The binder covered a patch of β-sheet on the molybdopterin synthase sulfur carrier subunit from Pseudomonadota, together with the neighboring loops, the edge of a helix and the C-terminal tail. Nothing was measured in the lab: structures were predicted, and each effect was judged by the model's interface score.

Target sequence: MTSKVKILYFASLREAVGCAGEELDLPAGVGTVGALRSHLAARGEGWQALAAGRNVRAALNQKMAGADASLDAGDEVAFFPPVTGG

Starting binder: SREEIVEEMFIKLMRHASKRPGESDLAFSNRISALLDRVKKDDALMREVARKIENKEYDEVLALP

Predicted starting complex, target first:
Amino acid sequence: MTSKVKILYFASLREAVGCAGEELDLPAGVGTVGALRSHLAARGEGWQALAAGRNVRAALNQKMAGADASLDAGDEVAFFPPVTGG
Amino acid sequence: SREEIVEEMFIKLMRHASKRPGESDLAFSNRISALLDRVKKDDALMREVARKIENKEYDEVLALP
């Protein structure tokens, strides 16, 4: 059994990273949405759009998720910038 | 919260609704965001959009005036 997750990037994040999404086998120690975000940001270049301190929103299986949300095999994680100006 | 409701609507619409012919992902996302700015400020519109999404009527959301 693999801990593979699907990752989707939307809007300006899709443009920054250069792809719509990817499937990723979760590295050891990457078990939460926050850890996944940090892992992806560590790739550098366009991926720094996900860096800590950037205003990035996450959803887990199409519901808003905080950094502490746990990841399981088959989960879908979406990253996107704030949607409204509010 | 209203913000979280709107953000979940964004994800569902981006994921499931149809782009126009030749429309870029950026243009599509901007169009959805503009609609959701209105939704956040109008309770009746928010209920209508939520109902359509619950019924998987995603394209009907984007067809609202």

Target F10, M64, F80 and V83 offered nonpolar surface, bordered by charged R14, R57 and E76. The binder's first helix lay across the sheet, while its second reached from target R14 to T84 in the tail. Each variant was made from the baseline, the best design up to that point, and compared with it.

## Variant 1: E7Q, R15S

E7Q with R15S was predicted to bind worse. In helix 1, binder E7 had formed a salt bridge with target R57, and binder R15 another with target E76. The neutral replacements could supply neither charge pair, a plausible cost, although the model could not place this variant reliably.

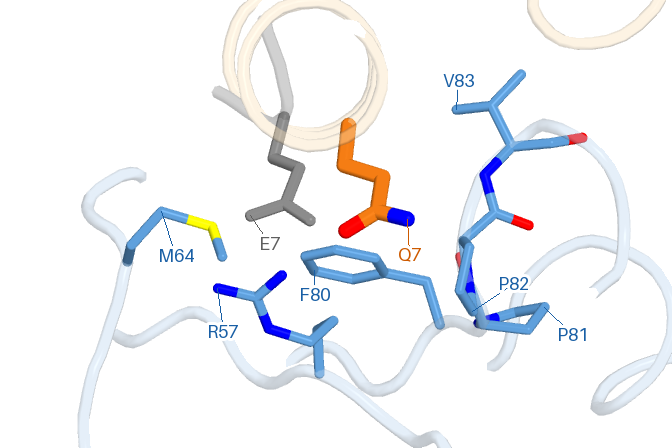
Binder E7Q, with the old side chain in gray, the new one in orange and target residues including R57, M64, F80 and V83 in blue. These views use one predicted model apiece and draw its polar contacts as dashes; the description keeps to bonds found in a majority of the models.

## Variant 2: V6F, E7I

The calculation disfavored V6F with E7I. Both helix 1 positions had rested against target V83, and binder E7 also reached target R57, M64 and F80. No dependable binding mode emerged, so the lost charge and the bulk of phenylalanine both remained possible causes.

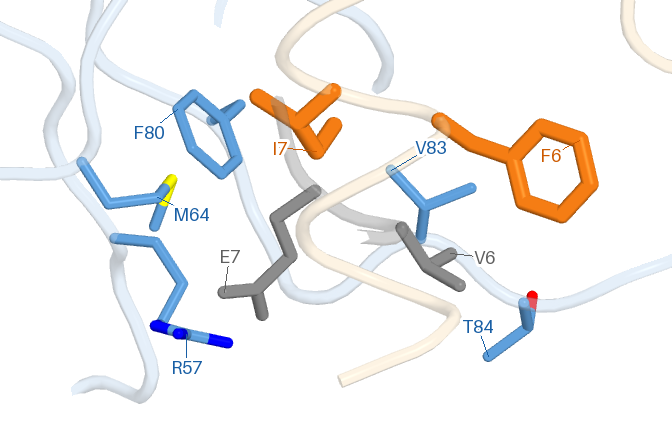
Binder V6F and E7I beside target R57, M64, F80, V83 and T84.

## Variant 3: F10Y, I11V

F10Y with I11V was predicted to bind far better and became the baseline. Binder Y10 kept the contacts with target F80 and V83, while the smaller V11 stayed against target Q62 and F80 and exchanged target F10 for A59. Binder K12 replaced R15 against target Q62, and binder E7 fitted less closely to target R57 and F80 but kept its salt bridge. Helix 1 may have settled more comfortably on the sheet, though neither mutation could be credited alone.

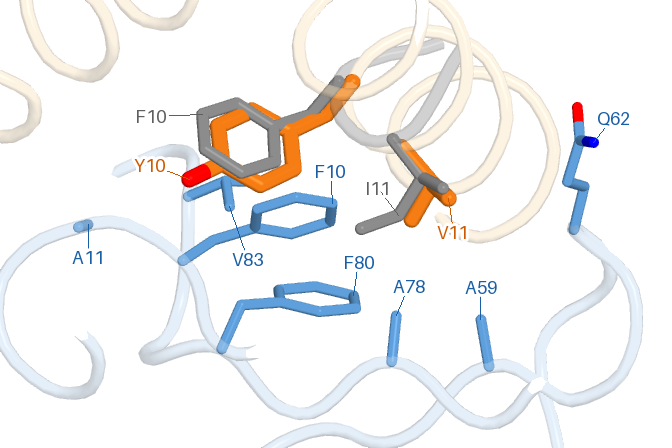
Binder F10Y and I11V among target F10, A59, Q62, F80 and V83.

## Variant 4: M14K, S33K

M14K with S33K was far inferior by the score. Binder M14 had lain against target F10, and S33 in helix 2 had hydrogen-bonded to the backbone of target V83. The new complex was too uncertain to interpret, but long, charged lysines probably suited one or both of these close contacts poorly.

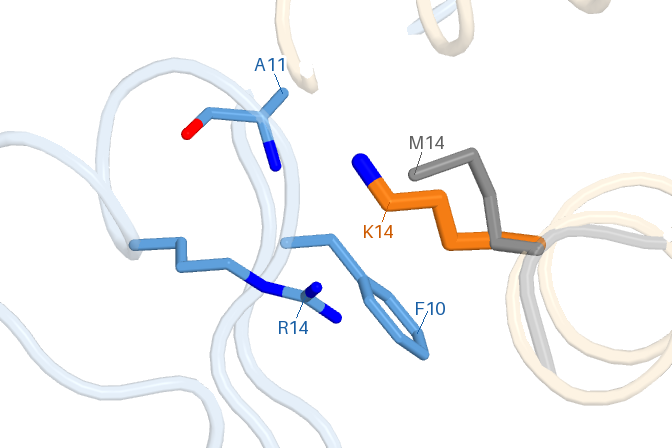
Binder M14K, overlaid on the earlier design's pose, near target F10, A11 and R14.

## Variant 5: Y10K, R15Y, K41H

Together, Y10K, R15Y and K41H were computed to be highly unfavorable. They removed the binder's ring against target F80 and V83 and its charge opposite target E76, whereas binder K41 in helix 2 had made no consistent contact. The first two losses seemed the likelier causes, but there was no trustworthy arrangement to inspect.

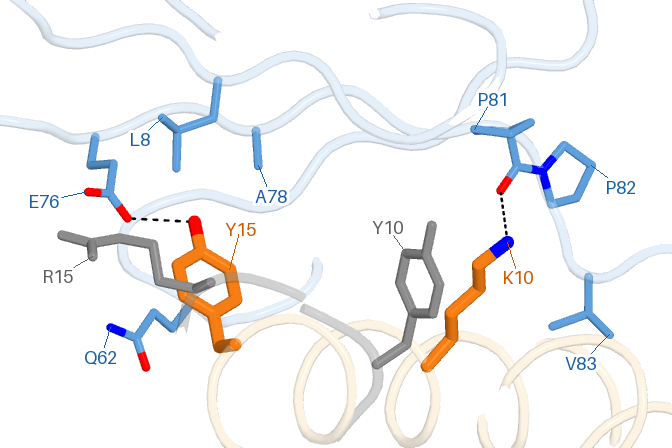
Binder Y10K and R15Y with target L8, Q62, E76 and V83.

## Variant 6: E8V, S33V

The variant carrying E8V and S33V was expected to be a weaker binder. E8 in helix 1 had lain along target K63 and M64 and hydrogen-bonded to the M64 backbone, whereas valine only grazed that loop. Binder V33 touched target V83 without serine's backbone hydrogen bond. Nonpolar contact apparently did not make up for the lost polar bonds.

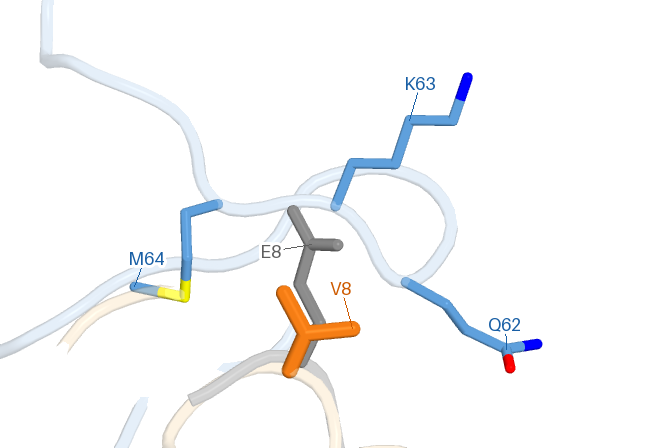
Binder E8V beside target Q62, K63 and M64.

## Variant 7: E8K, D25L

E8K with D25L was strongly disfavored by the calculation. Binder D25 in helix 2 had made a salt bridge with target R14 and a hydrogen bond to the target A11 backbone, neither available to a leucine side chain. Lysine at binder position 8 could not accept a hydrogen bond from target M64 and may have repelled target K63. The model left the binder's placement unresolved.

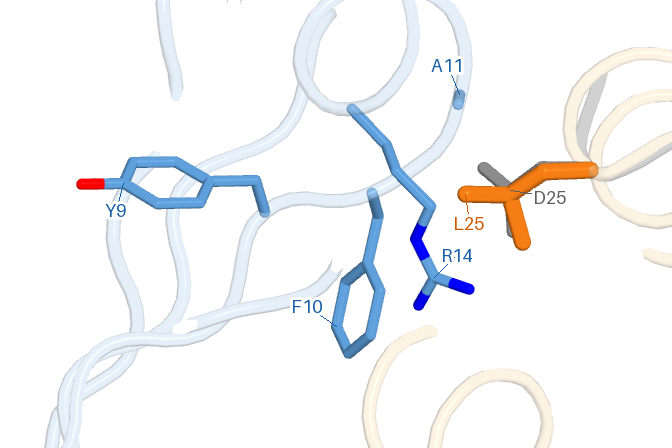
Binder D25L, superimposed on the earlier design's pose, with target Y9, F10, A11 and R14.

## Variant 8: E8S, R15P

E8S with R15P was inferior by the score. Binder S8 scarcely reached target Q62, K63 and M64, and binder P15 met target F10 instead of pairing with E76. Proline can also distort a helix. Added contacts from binder E7 and S33 to target V83, and from binder L26 to target E15, evidently did not compensate.

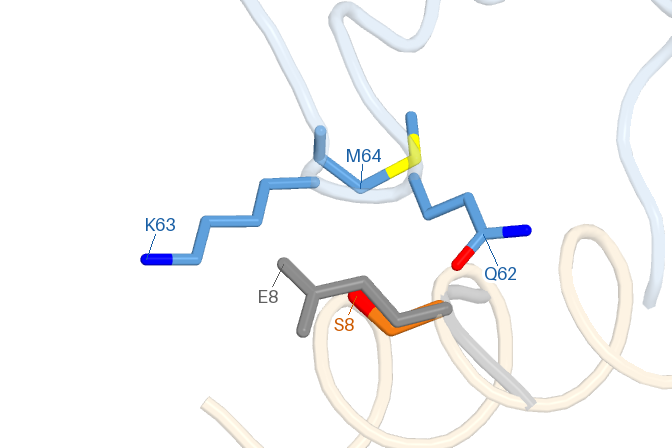
Binder E8S next to target Q62, K63 and M64.

## Variant 9: M14F, S24N

M14F and S24N together were predicted to bind worse. Binder F14 retained the contact with target F10 and also reached target R14, while binder V11 gained contact with target F10. Binder position 24, in a loop, had no lasting contact before or after. The contacts did not explain the decline.

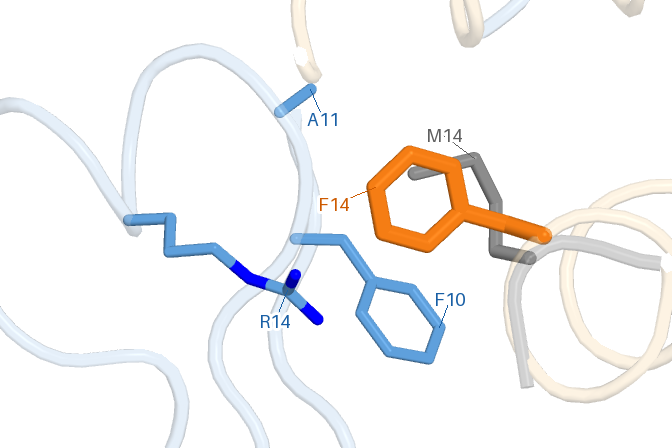
Binder M14F with target F10, A11 and R14.

## Variant 10: E7I, R15T, D25E

The combination of E7I, R15T and D25E was expected to be a much weaker binder. Binder I7 leaned on target M64 and F80 but could not pair with R57, and binder T15 lost target E76, only brushing L8, F10 and Q62. Binder E25 preserved the aspartate's interactions, which pointed to the missing helix 1 salt bridges as the likely cost.

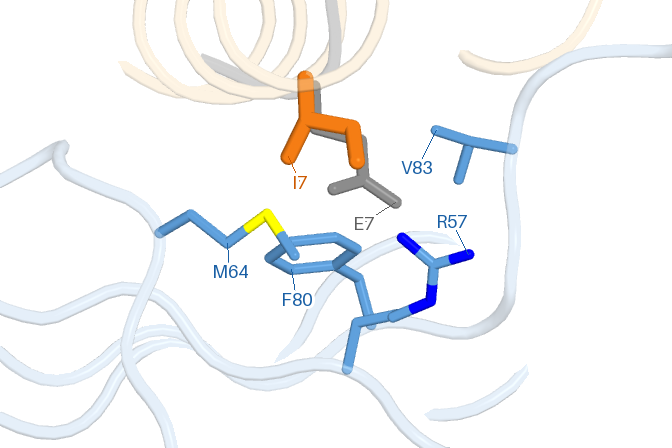
Binder E7I among target R57, M64, F80 and V83.

## Variant 11: V6N, E8D, K40H

The calculation strongly disfavored V6N, E8D and K40H together. At the target's tail, binder V6 had skimmed T84 and binder K40 had touched G86. Aspartate kept the charge at binder position 8 but may have been too short to reach the target M64 backbone. Without a reliable complex, this remained conjecture.

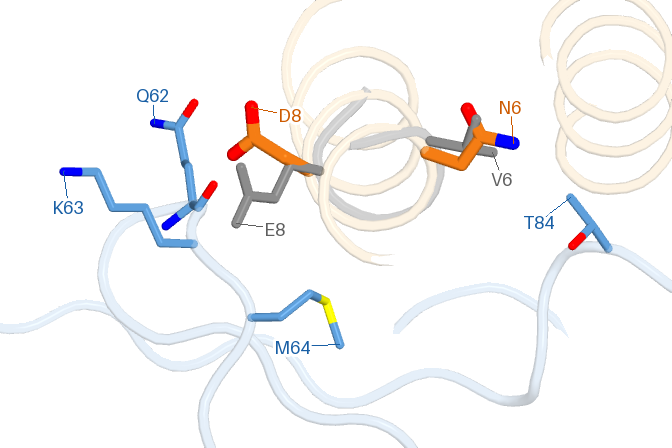
Binder E8D and V6N, laid onto the earlier design's pose, near target Q62, K63, M64 and T84.

## Variant 12: K12Y, L26T

K12Y with L26T was predicted to bind far worse. K12 in helix 1 had rested on target Q62, and L26 in helix 2 had made only glancing contact with target S12 and E15. The variant could not be positioned with confidence, and these modest contacts did not account for so large a drop.

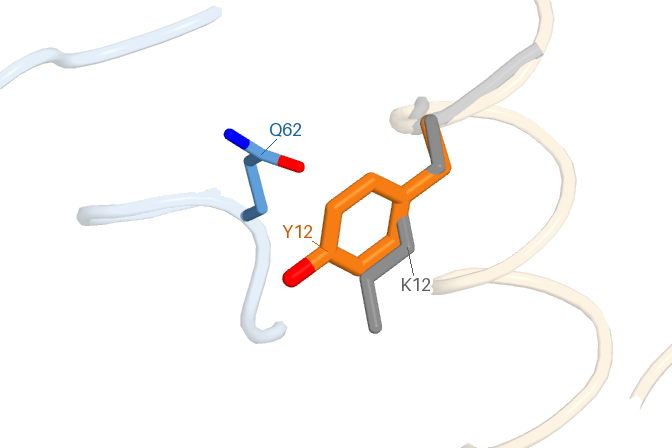
Binder K12Y, overlaid on the earlier design's pose, beside target Q62.

## Variant 13: D25Y, D37R

D25Y with D37R was favored by the calculation, and both helix 2 mutations were carried forward. Binder Y25 stayed against target R14 but gave up the salt bridge and the hydrogen bond to target A11. Binder R37 kept the contact with target T84 and added a hydrogen bond to the target V83 backbone. Binder V6 also closed on target T84, and binder E7 on target R57 and F80. These gains may have outweighed the polar bonds lost.

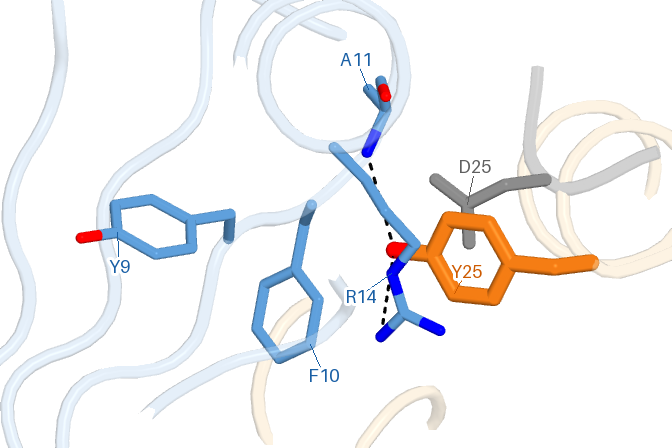
Binder D25Y with target Y9, F10, A11 and R14.

## Variant 14: E7R, E8T

E7R with E8T was computed to be very unfavorable. Arginine put a positive charge where binder E7 had paired with target R57, and threonine shortened the side chain that had bonded to the target M64 backbone. Repulsion and lost reach were both plausible, although the prediction settled on no clear binding mode.

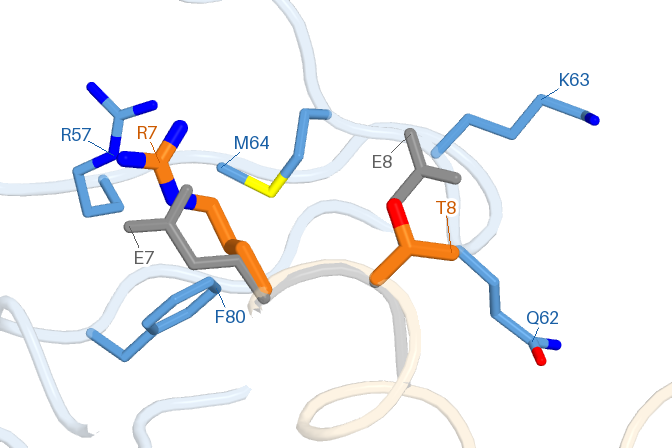
Binder E7R and E8T, superimposed on the earlier design's pose, with target R57, K63, M64 and F80.

## Variant 15: V11K, R37M

V11K with R37M was far inferior by the score. Binder V11 had nestled among target F10, A59, Q62 and F80, a largely nonpolar site likely to resist a long, charged side chain. Methionine also could not reproduce the hydrogen bond from binder R37 to target V83. The variant's own contacts were too uncertain to read.

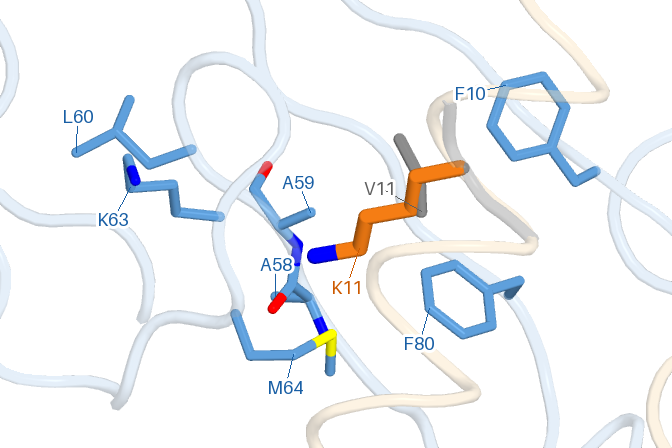
Binder V11K, laid onto the earlier design's pose, among target F10, A59, M64 and F80.

## Variant 16: M14L, K40Y

With M14L and K40Y, the design was expected to be a much weaker binder. Binder L14 still met target F10, binder Y40 lay against target T84 where lysine had only brushed the tail, and binder S29 gained target A11. However, binder E3 and V6 lost their hold on target T84, and binder Y10 lost a contact with target F10. Either mutation may have unsettled helix 1.

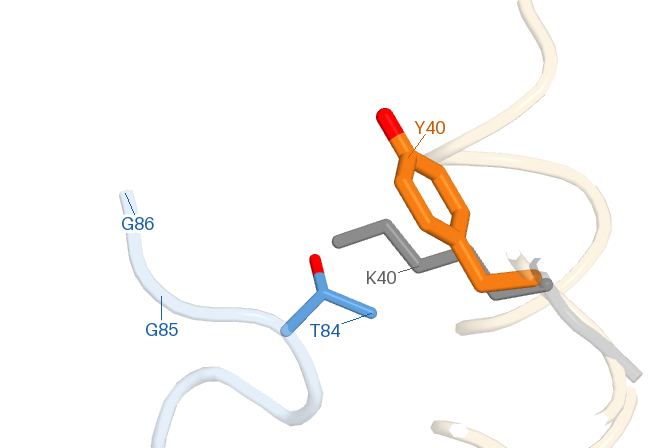
Binder K40Y beside target T84, G85 and G86.

## Variant 17: E3Q, V6T, Y25S

E3Q, V6T and Y25S together were predicted to bind better and were kept. Binder Q3 preserved glutamate's hydrogen bond to target T84, and T6, similar in shape to valine, added another. Binder L36 gained contact with the same threonine, and binder K40 bonded to its backbone. Binder S25 remained against target R14 and now hydrogen-bonded to it. The richer polar network probably helped, but the separate contributions were unknown.

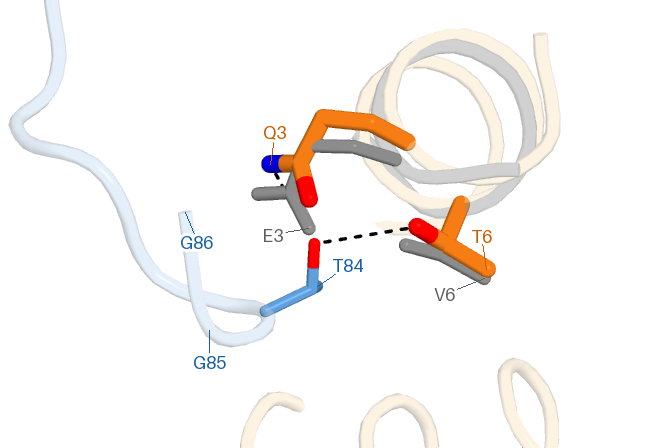
Binder E3Q and V6T with target T84, G85 and G86.

## The resulting design

Variant 17 was the best overall and was predicted to bind far better than the start, with a confidently modelled interface. Relative to the start, it carried E3Q, V6T, F10Y, I11V, D25S and D37R.

Final binder: SRQEITEEMYVKLMRHASKRPGESSLAFSNRISALLRRVKKDDALMREVARKIENKEYDEVLALP

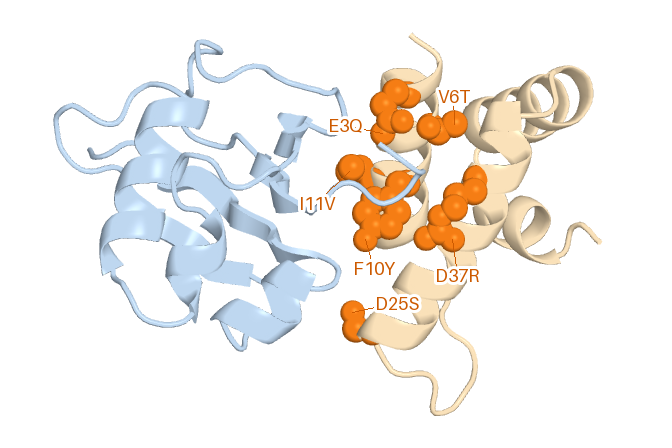
The whole final complex, with the target in pale blue, the binder in pale orange and the side chains that differ from the start as orange spheres.

## What the predictions favored

Because mutations always came in groups, preferences at single positions were inferences. At the center, the predictions favored a closely fitted, largely nonpolar face on helix 1: aromatic Y10 over target F10, F80 and V83, small V11 against target A59 and F80, and flexible M14 on target F10. Variants with lysine at any of these binder positions fared far worse, and even those with phenylalanine or leucine at position 14 lost ground.

Around that center, they favored long, charged binder side chains: E7 opposite target R57, E8 reaching the target M64 backbone and R15 opposite target E76. Every variant that neutralized, shortened or reversed one of these was disfavored. Target R14 did not need an acidic partner, since binder position 25 held tyrosine or serine in favored variants.

Along target V83 and T84, the predictions favored side chains able to form hydrogen bonds, supplied by binder Q3, T6, S33, R37 and K40, with L36 adding nonpolar contact. They argued against swapping these polar groups for nonpolar or aromatic ones, placing charge in the center, or giving up the salt bridges of helix 1.